# Shaping a minibinder for a phage regulatory CII family protein

The site on this target, a phage regulatory CII family protein from Mailhella, mixes exposed methionine, valine and tyrosine side chains with glutamines and an aspartate. The chemical problem is to cover the nonpolar surfaces without leaving the polar groups between them cut off from water and unpaired. None of the binders described here has been made or assayed, so all structures and effects on binding are predictions.

Target sequence: MKRRTEAMLFHDFSMLVQDVVVSAPCGVQMLARRVGKTYPTLMREVNPYDKGAKLGADTLLNIMLVSRDVRPLEYMAQLMGLRLERMPGKEEGE

Starting minibinder, 83 residues: QLERRVVREADRIARKFGLDEPDKQLFQSYLKRALEEARSGRADPEEIRRIARKLQRAVEMPEEKAREVAEEFEALVRQLQQQ

Computed backbone of the complex, before any changes:
């Protein structure tokens, strides 16, 4: 960790978000539709090697809400020295 | 060199199986990732299989063809790791 640059951390984060998108239970095509993007656009935005497309924070939030996969949030918490706990009785996606 | 090889192999697979550009780029990105992990001394065959299954589910094509793409991905990773 101490020897990783910020660029390496963002690359690892981007790979994780790509994995979340690719692994979405509803399928990647449906996930794109639900977050308001075309499939080609979403895939460019989550591609860690894409030079031009950027993933917005709003799209990231929607990816997690729709997929119900919070691994990107867990990654951010771990980098900050925190852990997540699930709230009792909270409905997902609302 | 290795980057050029990754691009050539992704192009070859895309032509062979008819991958559209987003699926080709996904294949290429996962191939780069797998080879970077191997170069850093963290070769993990089970992780490569997990990546291949993710690719299989994501590509827009009939299930049998998607499985063949994933099998080609695994074979290619093994081949390139031996160099």

In the starting model, binder helix 2 runs from target Tyr39 at one end of the site to target Tyr49 at the other, while helix 3 meets target Asp19 and Val22. Every change is to the binder, and each variant is built on the best design so far.

## Helix 2, from target Tyr39 to Tyr49

K32A, R33L and A58E together are expected to reduce affinity sharply. In the starting design, binder Lys32 lies against target Tyr49, Arg33 covers target Met15 and pairs with target Asp19, and Ala58 touches target Val22. The variant has no reliable bound position. Plausible costs include the removal of a charge pair and the arrival of a carboxylate beside a valine.

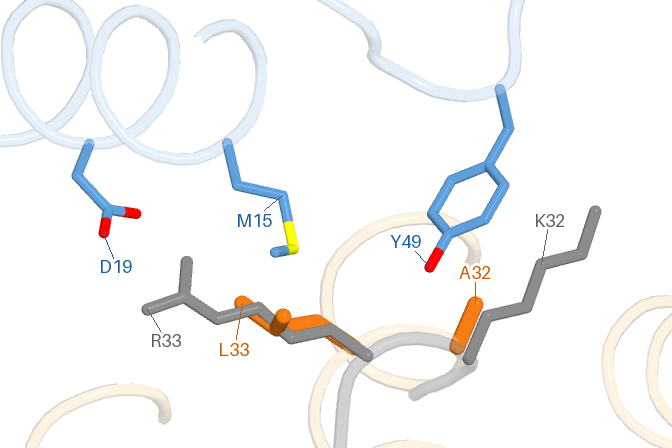
R33L and K32A, overlaid on the earlier design's pose, with old side chains in gray, new ones in orange and target Met15, Asp19 and Tyr49 in blue. Dashes in these pictures mark polar contacts in a single prediction; the description keeps to bonds found in a majority of the models.

With P22K and K32H, predicted affinity also decreases steeply. Binder Pro22 rests on target Tyr39, Pro40 and Met43, a largely nonpolar patch that may suit a compact ring better than a charged lysine. The new contacts are uncertain, and the histidine could share the blame.

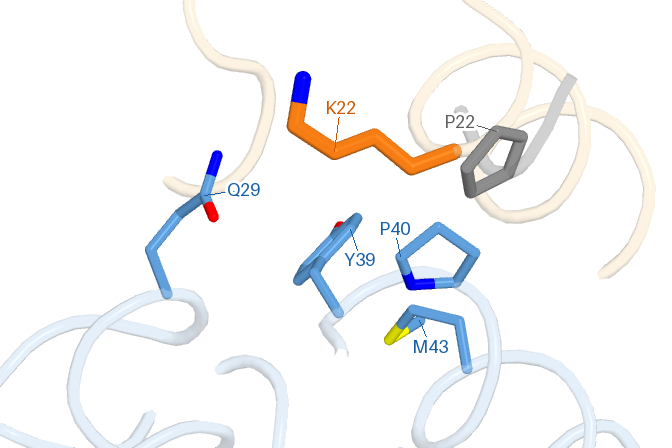
P22K beside target Gln29, Tyr39, Pro40 and Met43.

The variant with Y30F, R33H and E36R is expected to be a much weaker binder. It removes the groups through which binder Tyr30 and Arg33 bond to target Asp19, and reverses the charge of binder Glu36, a hydrogen-bond partner of target Tyr49. No dependable model shows what replaces these interactions.

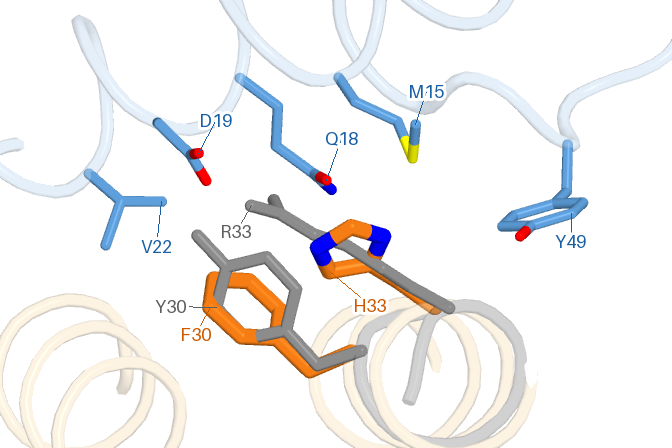
R33H and Y30F on the earlier design's pose, with target Met15, Gln18, Asp19, Val22 and Tyr49.

For P22A with R33N, the predicted effect is strongly negative. The binding mode is unresolved, but both side chains shrink: alanine offers less surface to the patch around target Pro40, and asparagine may be too short to reach target Met15.

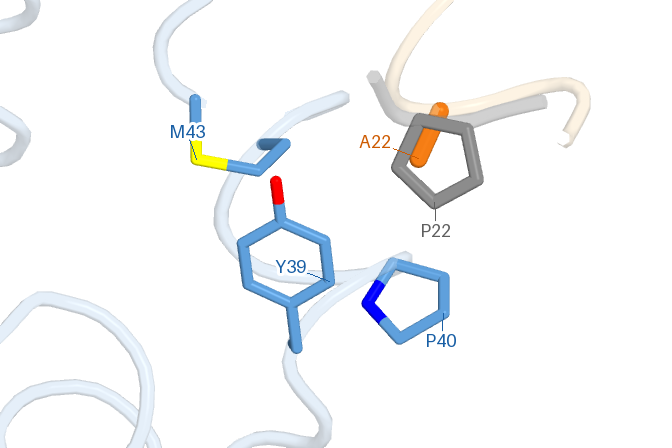
P22A beside target Tyr39, Pro40 and Met43.

S29Y, K32V and A58I are expected to reduce affinity, so the starting design remains the best so far. Binder Ser29 hydrogen-bonds to target Gln18 and sits against target Tyr49, where a tyrosine may not fit. Isoleucine could likewise crowd target Val22, although the variant cannot be placed well enough to tell.

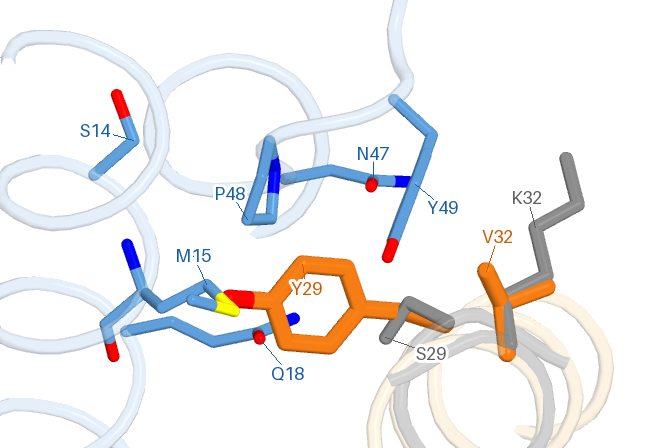
S29Y and K32V on the earlier design's pose, with target Ser14, Met15, Gln18, Asn47, Pro48 and Tyr49.

## The centre of the site and its rim

When Y30F is paired with K32L, predicted affinity increases, and both changes are carried forward. Binder Phe30 gives up the tyrosine's hydrogen bond to target Asp19, stays against target Gln18 and now reaches target Val22. Leu32 takes over the lysine's contact with target Tyr49, while binder Pro22 loses target Met43. Better nonpolar matching is a likely reason, though neither change is isolated.

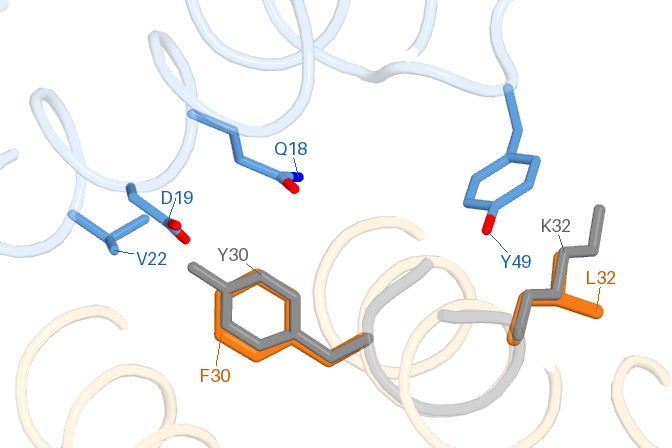
Y30F and K32L with target Gln18, Asp19, Val22 and Tyr49.

F30M and L32R leave predicted affinity about the same and are not kept. Binder Met30 holds target Val22 but not Gln18, and binder Leu26 loses both. Arg32 still lies on target Tyr49, suggesting that this position can accommodate a charge on a long side chain.

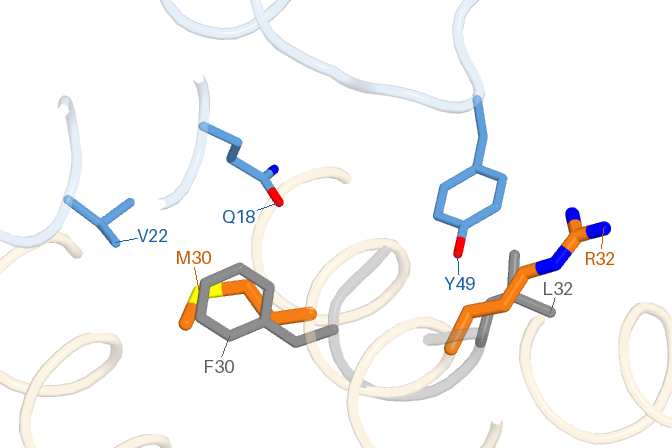
F30M and L32R with target Gln18, Val22 and Tyr49.

R33L plus K54N has a large negative predicted effect. Binder Arg33 and Lys54 both form salt bridges with target Asp19, which neither replacement can do. Removing both may leave that carboxylate poorly paired, but the variant's placement is too uncertain to confirm this.

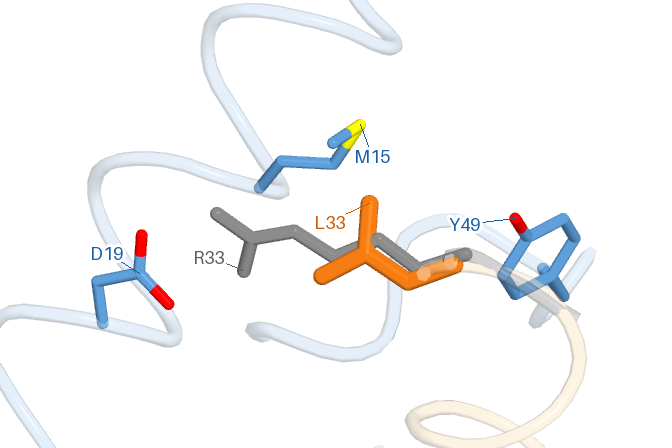
R33L on the earlier design's pose, with target Met15, Asp19 and Tyr49.

L32W and E60T are expected to give a far weaker binder, with no trustworthy bound structure. Tryptophan may be too bulky where binder Leu32 meets target Tyr49, and threonine may fall short of target Gln29, to which binder Glu60 hydrogen-bonds.

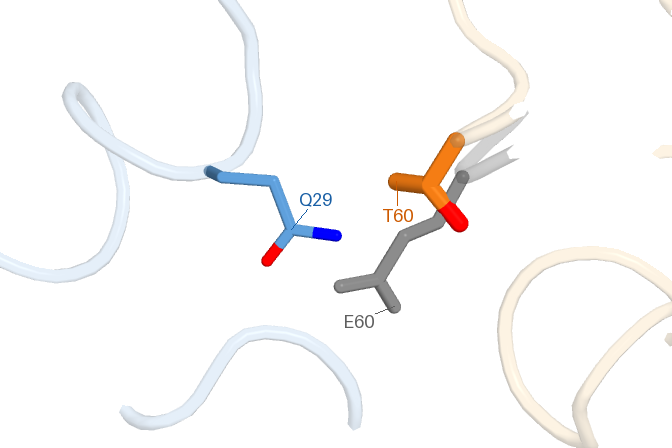
E60T beside target Gln29.

After Q25F and R57Y, predicted affinity decreases. Binder position 25 only grazes target Asn47 with either residue, so the new ring finds little to cover. Tyr57 keeps the arginine's hydrogen bond to the backbone of target Ala24 but loses contact with target Ser23, which may contribute.

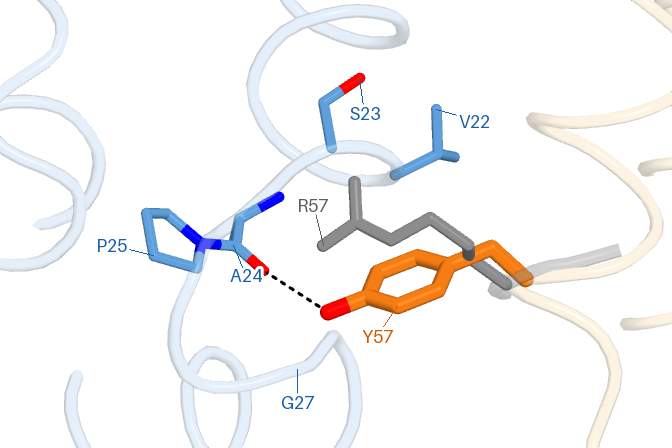
R57Y with target Val22, Ser23, Ala24, Pro25 and Gly27.

## Around target Met15, Asn47 and Tyr49

R33V with E36L is expected to reduce affinity greatly. Binder Arg33 reaches target Met15 and Asp19 and makes a backbone hydrogen bond with target Tyr49, which binder Glu36 also bonds to and leans on. The new arrangement is unclear, but hydrocarbon side chains cannot supply the polar bonds of the old ones.

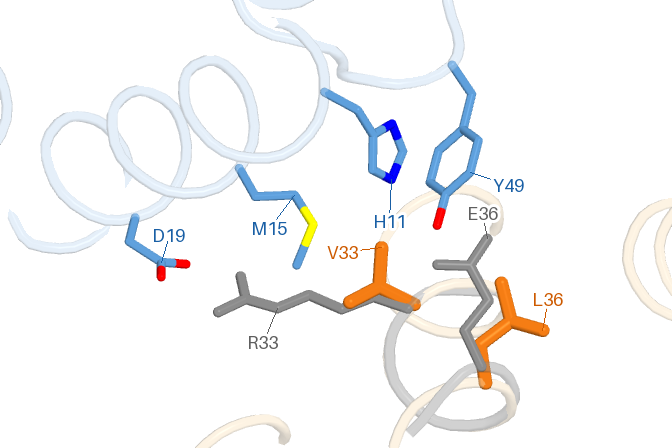
R33V and E36L on the earlier design's pose, with target His11, Met15, Asp19 and Tyr49.

For L32M and R33K, the predicted effect is again strongly negative. Binder Met32 stays on target Tyr49 and Lys33 on target Met15, but the arginine's bonds to target Asp19 and Tyr49 disappear, as does the hold of binder Glu36 on that tyrosine. Positive charge alone seems insufficient at position 33.

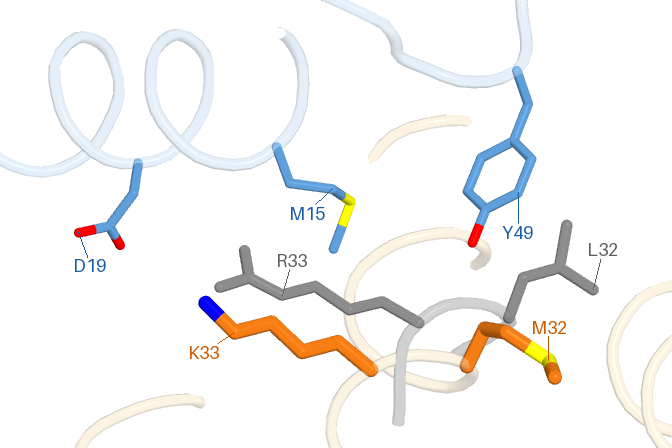
R33K and L32M with target Met15, Asp19 and Tyr49.

L32F and V59L are expected to enhance affinity, and both are kept. Binder Phe32 offers target Tyr49 an aromatic partner, a plausible source of the gain. Leu59, like the valine before it, has no persistent contact with the target, though it could act within the binder. Binder Leu26 loses target Gln18.

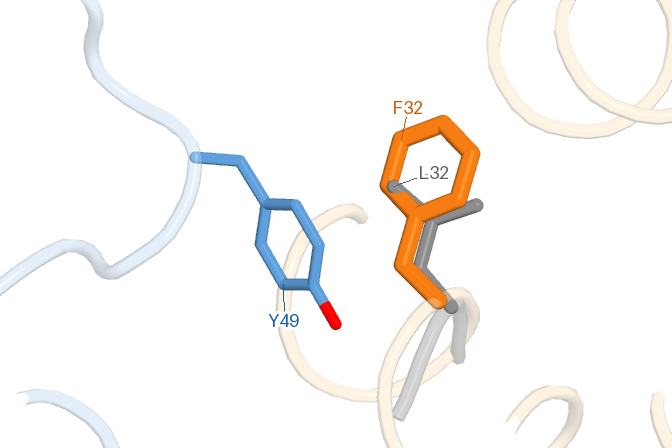
L32F beside target Tyr49.

Adding Q25A and F73Y increases predicted affinity, giving a new best design so far. Binder Ala25 still only brushes target Asn47, and position 73 has no lasting target contact, so the effect is probably indirect. Binder Lys54 gains contact with target Val22, and Ala58 gains a backbone hydrogen bond to target Tyr39. Meanwhile, binder Phe30 leaves target Gln18, and Arg33 loses its salt bridge to target Asp19, which therefore looks dispensable.

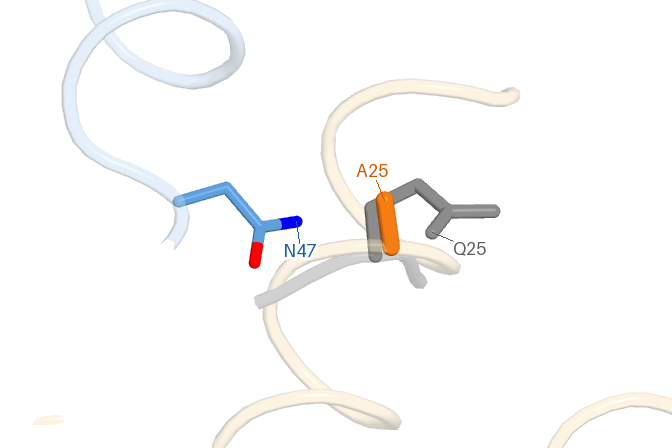
Q25A beside target Asn47.

## Around target Val22, Tyr39 and Gln18

P22L, K54Y and A58L make what is expected to be a much weaker binder. Each adds a neighbour on the target: Met43 for Leu22, Ser23 for Tyr54 and Val28 for Leu58. However, target Tyr39 loses its hydrogen bonds to binder positions 23 and 58 and its contact with binder Glu60. Target Asp19 trades binder Lys54 for Arg33 and has the like charge of binder Glu47 close by. The added bulk appears to cost more in polar pairing than it returns in packing.

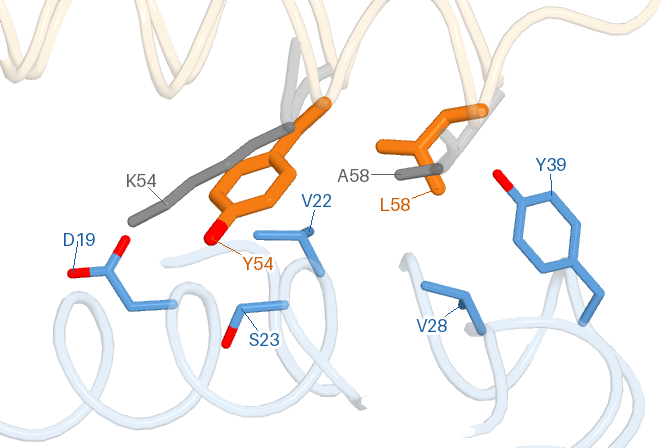
A58L and K54Y with target Asp19, Val22, Ser23, Val28 and Tyr39.

With D23Y and S29A, predicted affinity falls steeply, and no convincing complex emerges. The likely cause is removal of two hydrogen-bonding groups, the carboxylate of binder Asp23 at target Tyr39 and the hydroxyl of binder Ser29 at target Gln18.

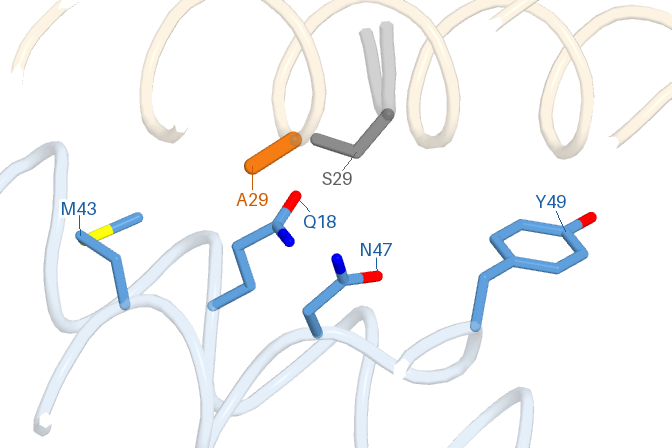
S29A with target Gln18, Met43, Asn47 and Tyr49.

The combination of D23E, A25K and L59V has a roughly neutral predicted effect and is not adopted. Binder Glu23 merely skims target Tyr39 instead of bonding to it, Lys25 hardly meets target Asn47, and Val59 has no regular target contact. Packing shifts in ways that may compensate: binder Pro22 gains target Met43 and Leu26 gains target Gln18 and Val22, while binder Phe30 and Ala58 leave that valine.

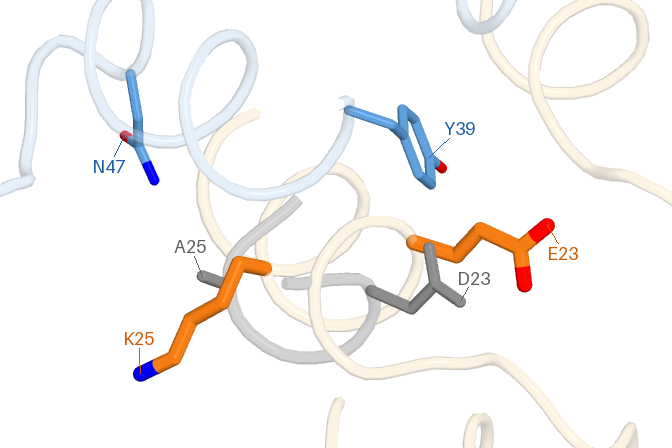
D23E and A25K with target Tyr39 and Asn47.

F30A and E60Q are expected to reduce affinity substantially. Binder Gln60 keeps target Tyr39 and adds a hydrogen bond to target Gln29, but Ala30 no longer reaches target Val22. Binder Arg33 also loses hydrogen bonds to target Met15 and Gln18 and its packing against target Tyr49, so the phenyl ring may help to position its neighbours.

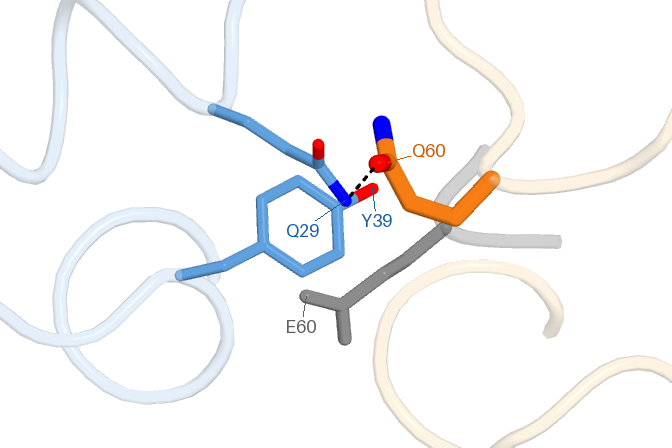
E60Q with target Gln29 and Tyr39.

For L19M, D20S and R33Q, the predicted effect is positive, and all three are kept. Binder Gln33 preserves the arginine's packing against target Met15 and Tyr49 and its hydrogen bond to target Gln18, while dropping its backbone hydrogen bonds. Binder loop positions 19 and 20 make no sustained target contact before or after. The contacts do not explain the gain.

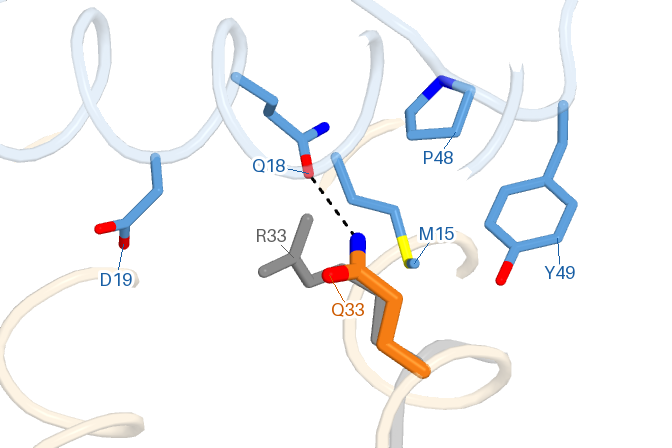
R33Q with target Met15, Gln18, Asp19, Pro48 and Tyr49.

## The whole interface

This last variant is the best design overall and is expected to be a far stronger binder than the start. It carries L19M, D20S, Q25A, Y30F, K32F, R33Q, V59L and F73Y, and its interface is modelled with confidence.

Final sequence: QLERRVVREADRIARKFGMSEPDKALFQSFLFQALEEARSGRADPEEIRRIARKLQRALEMPEEKAREVAEEYEALVRQLQQQ

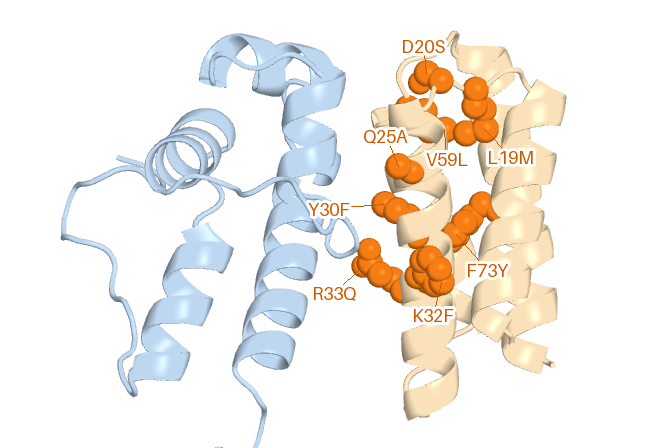
The final complex, with the target in pale blue, the binder in pale orange and side chains that differ from the start as orange spheres.

Because the changes come in groups, preferences at single positions are inferences. The predictions favor nonpolar cover from helix 2: binder Pro22 on target Tyr39 and Pro40, Leu26 on target Met43, a sizeable hydrophobic residue such as Phe30 on target Val22, and Phe32 on target Tyr49. Position 33 seems to need both reach and suitable hydrogen bonding, as glutamine or arginine provides.

Around these, the predictions favor polar partners: a small Ser29 for target Gln18, Glu36 for target His11 and Tyr49, an acidic residue at 23 near target Tyr39, Lys54 for target Asp19, and Arg57 for the backbone of target Ala24. A small Ala58 fits between target Val22 and Tyr39, with binder Glu60 alongside target Gln29 and Tyr39.

The predictions disfavor variants with aliphatic residues, asparagine, histidine or lysine at binder position 33, alanine at 30, or larger side chains at 29 and 58. They also argue against leaving target Asp19 without a positive partner or stripping target Tyr39 of its hydrogen bonds to gain packing.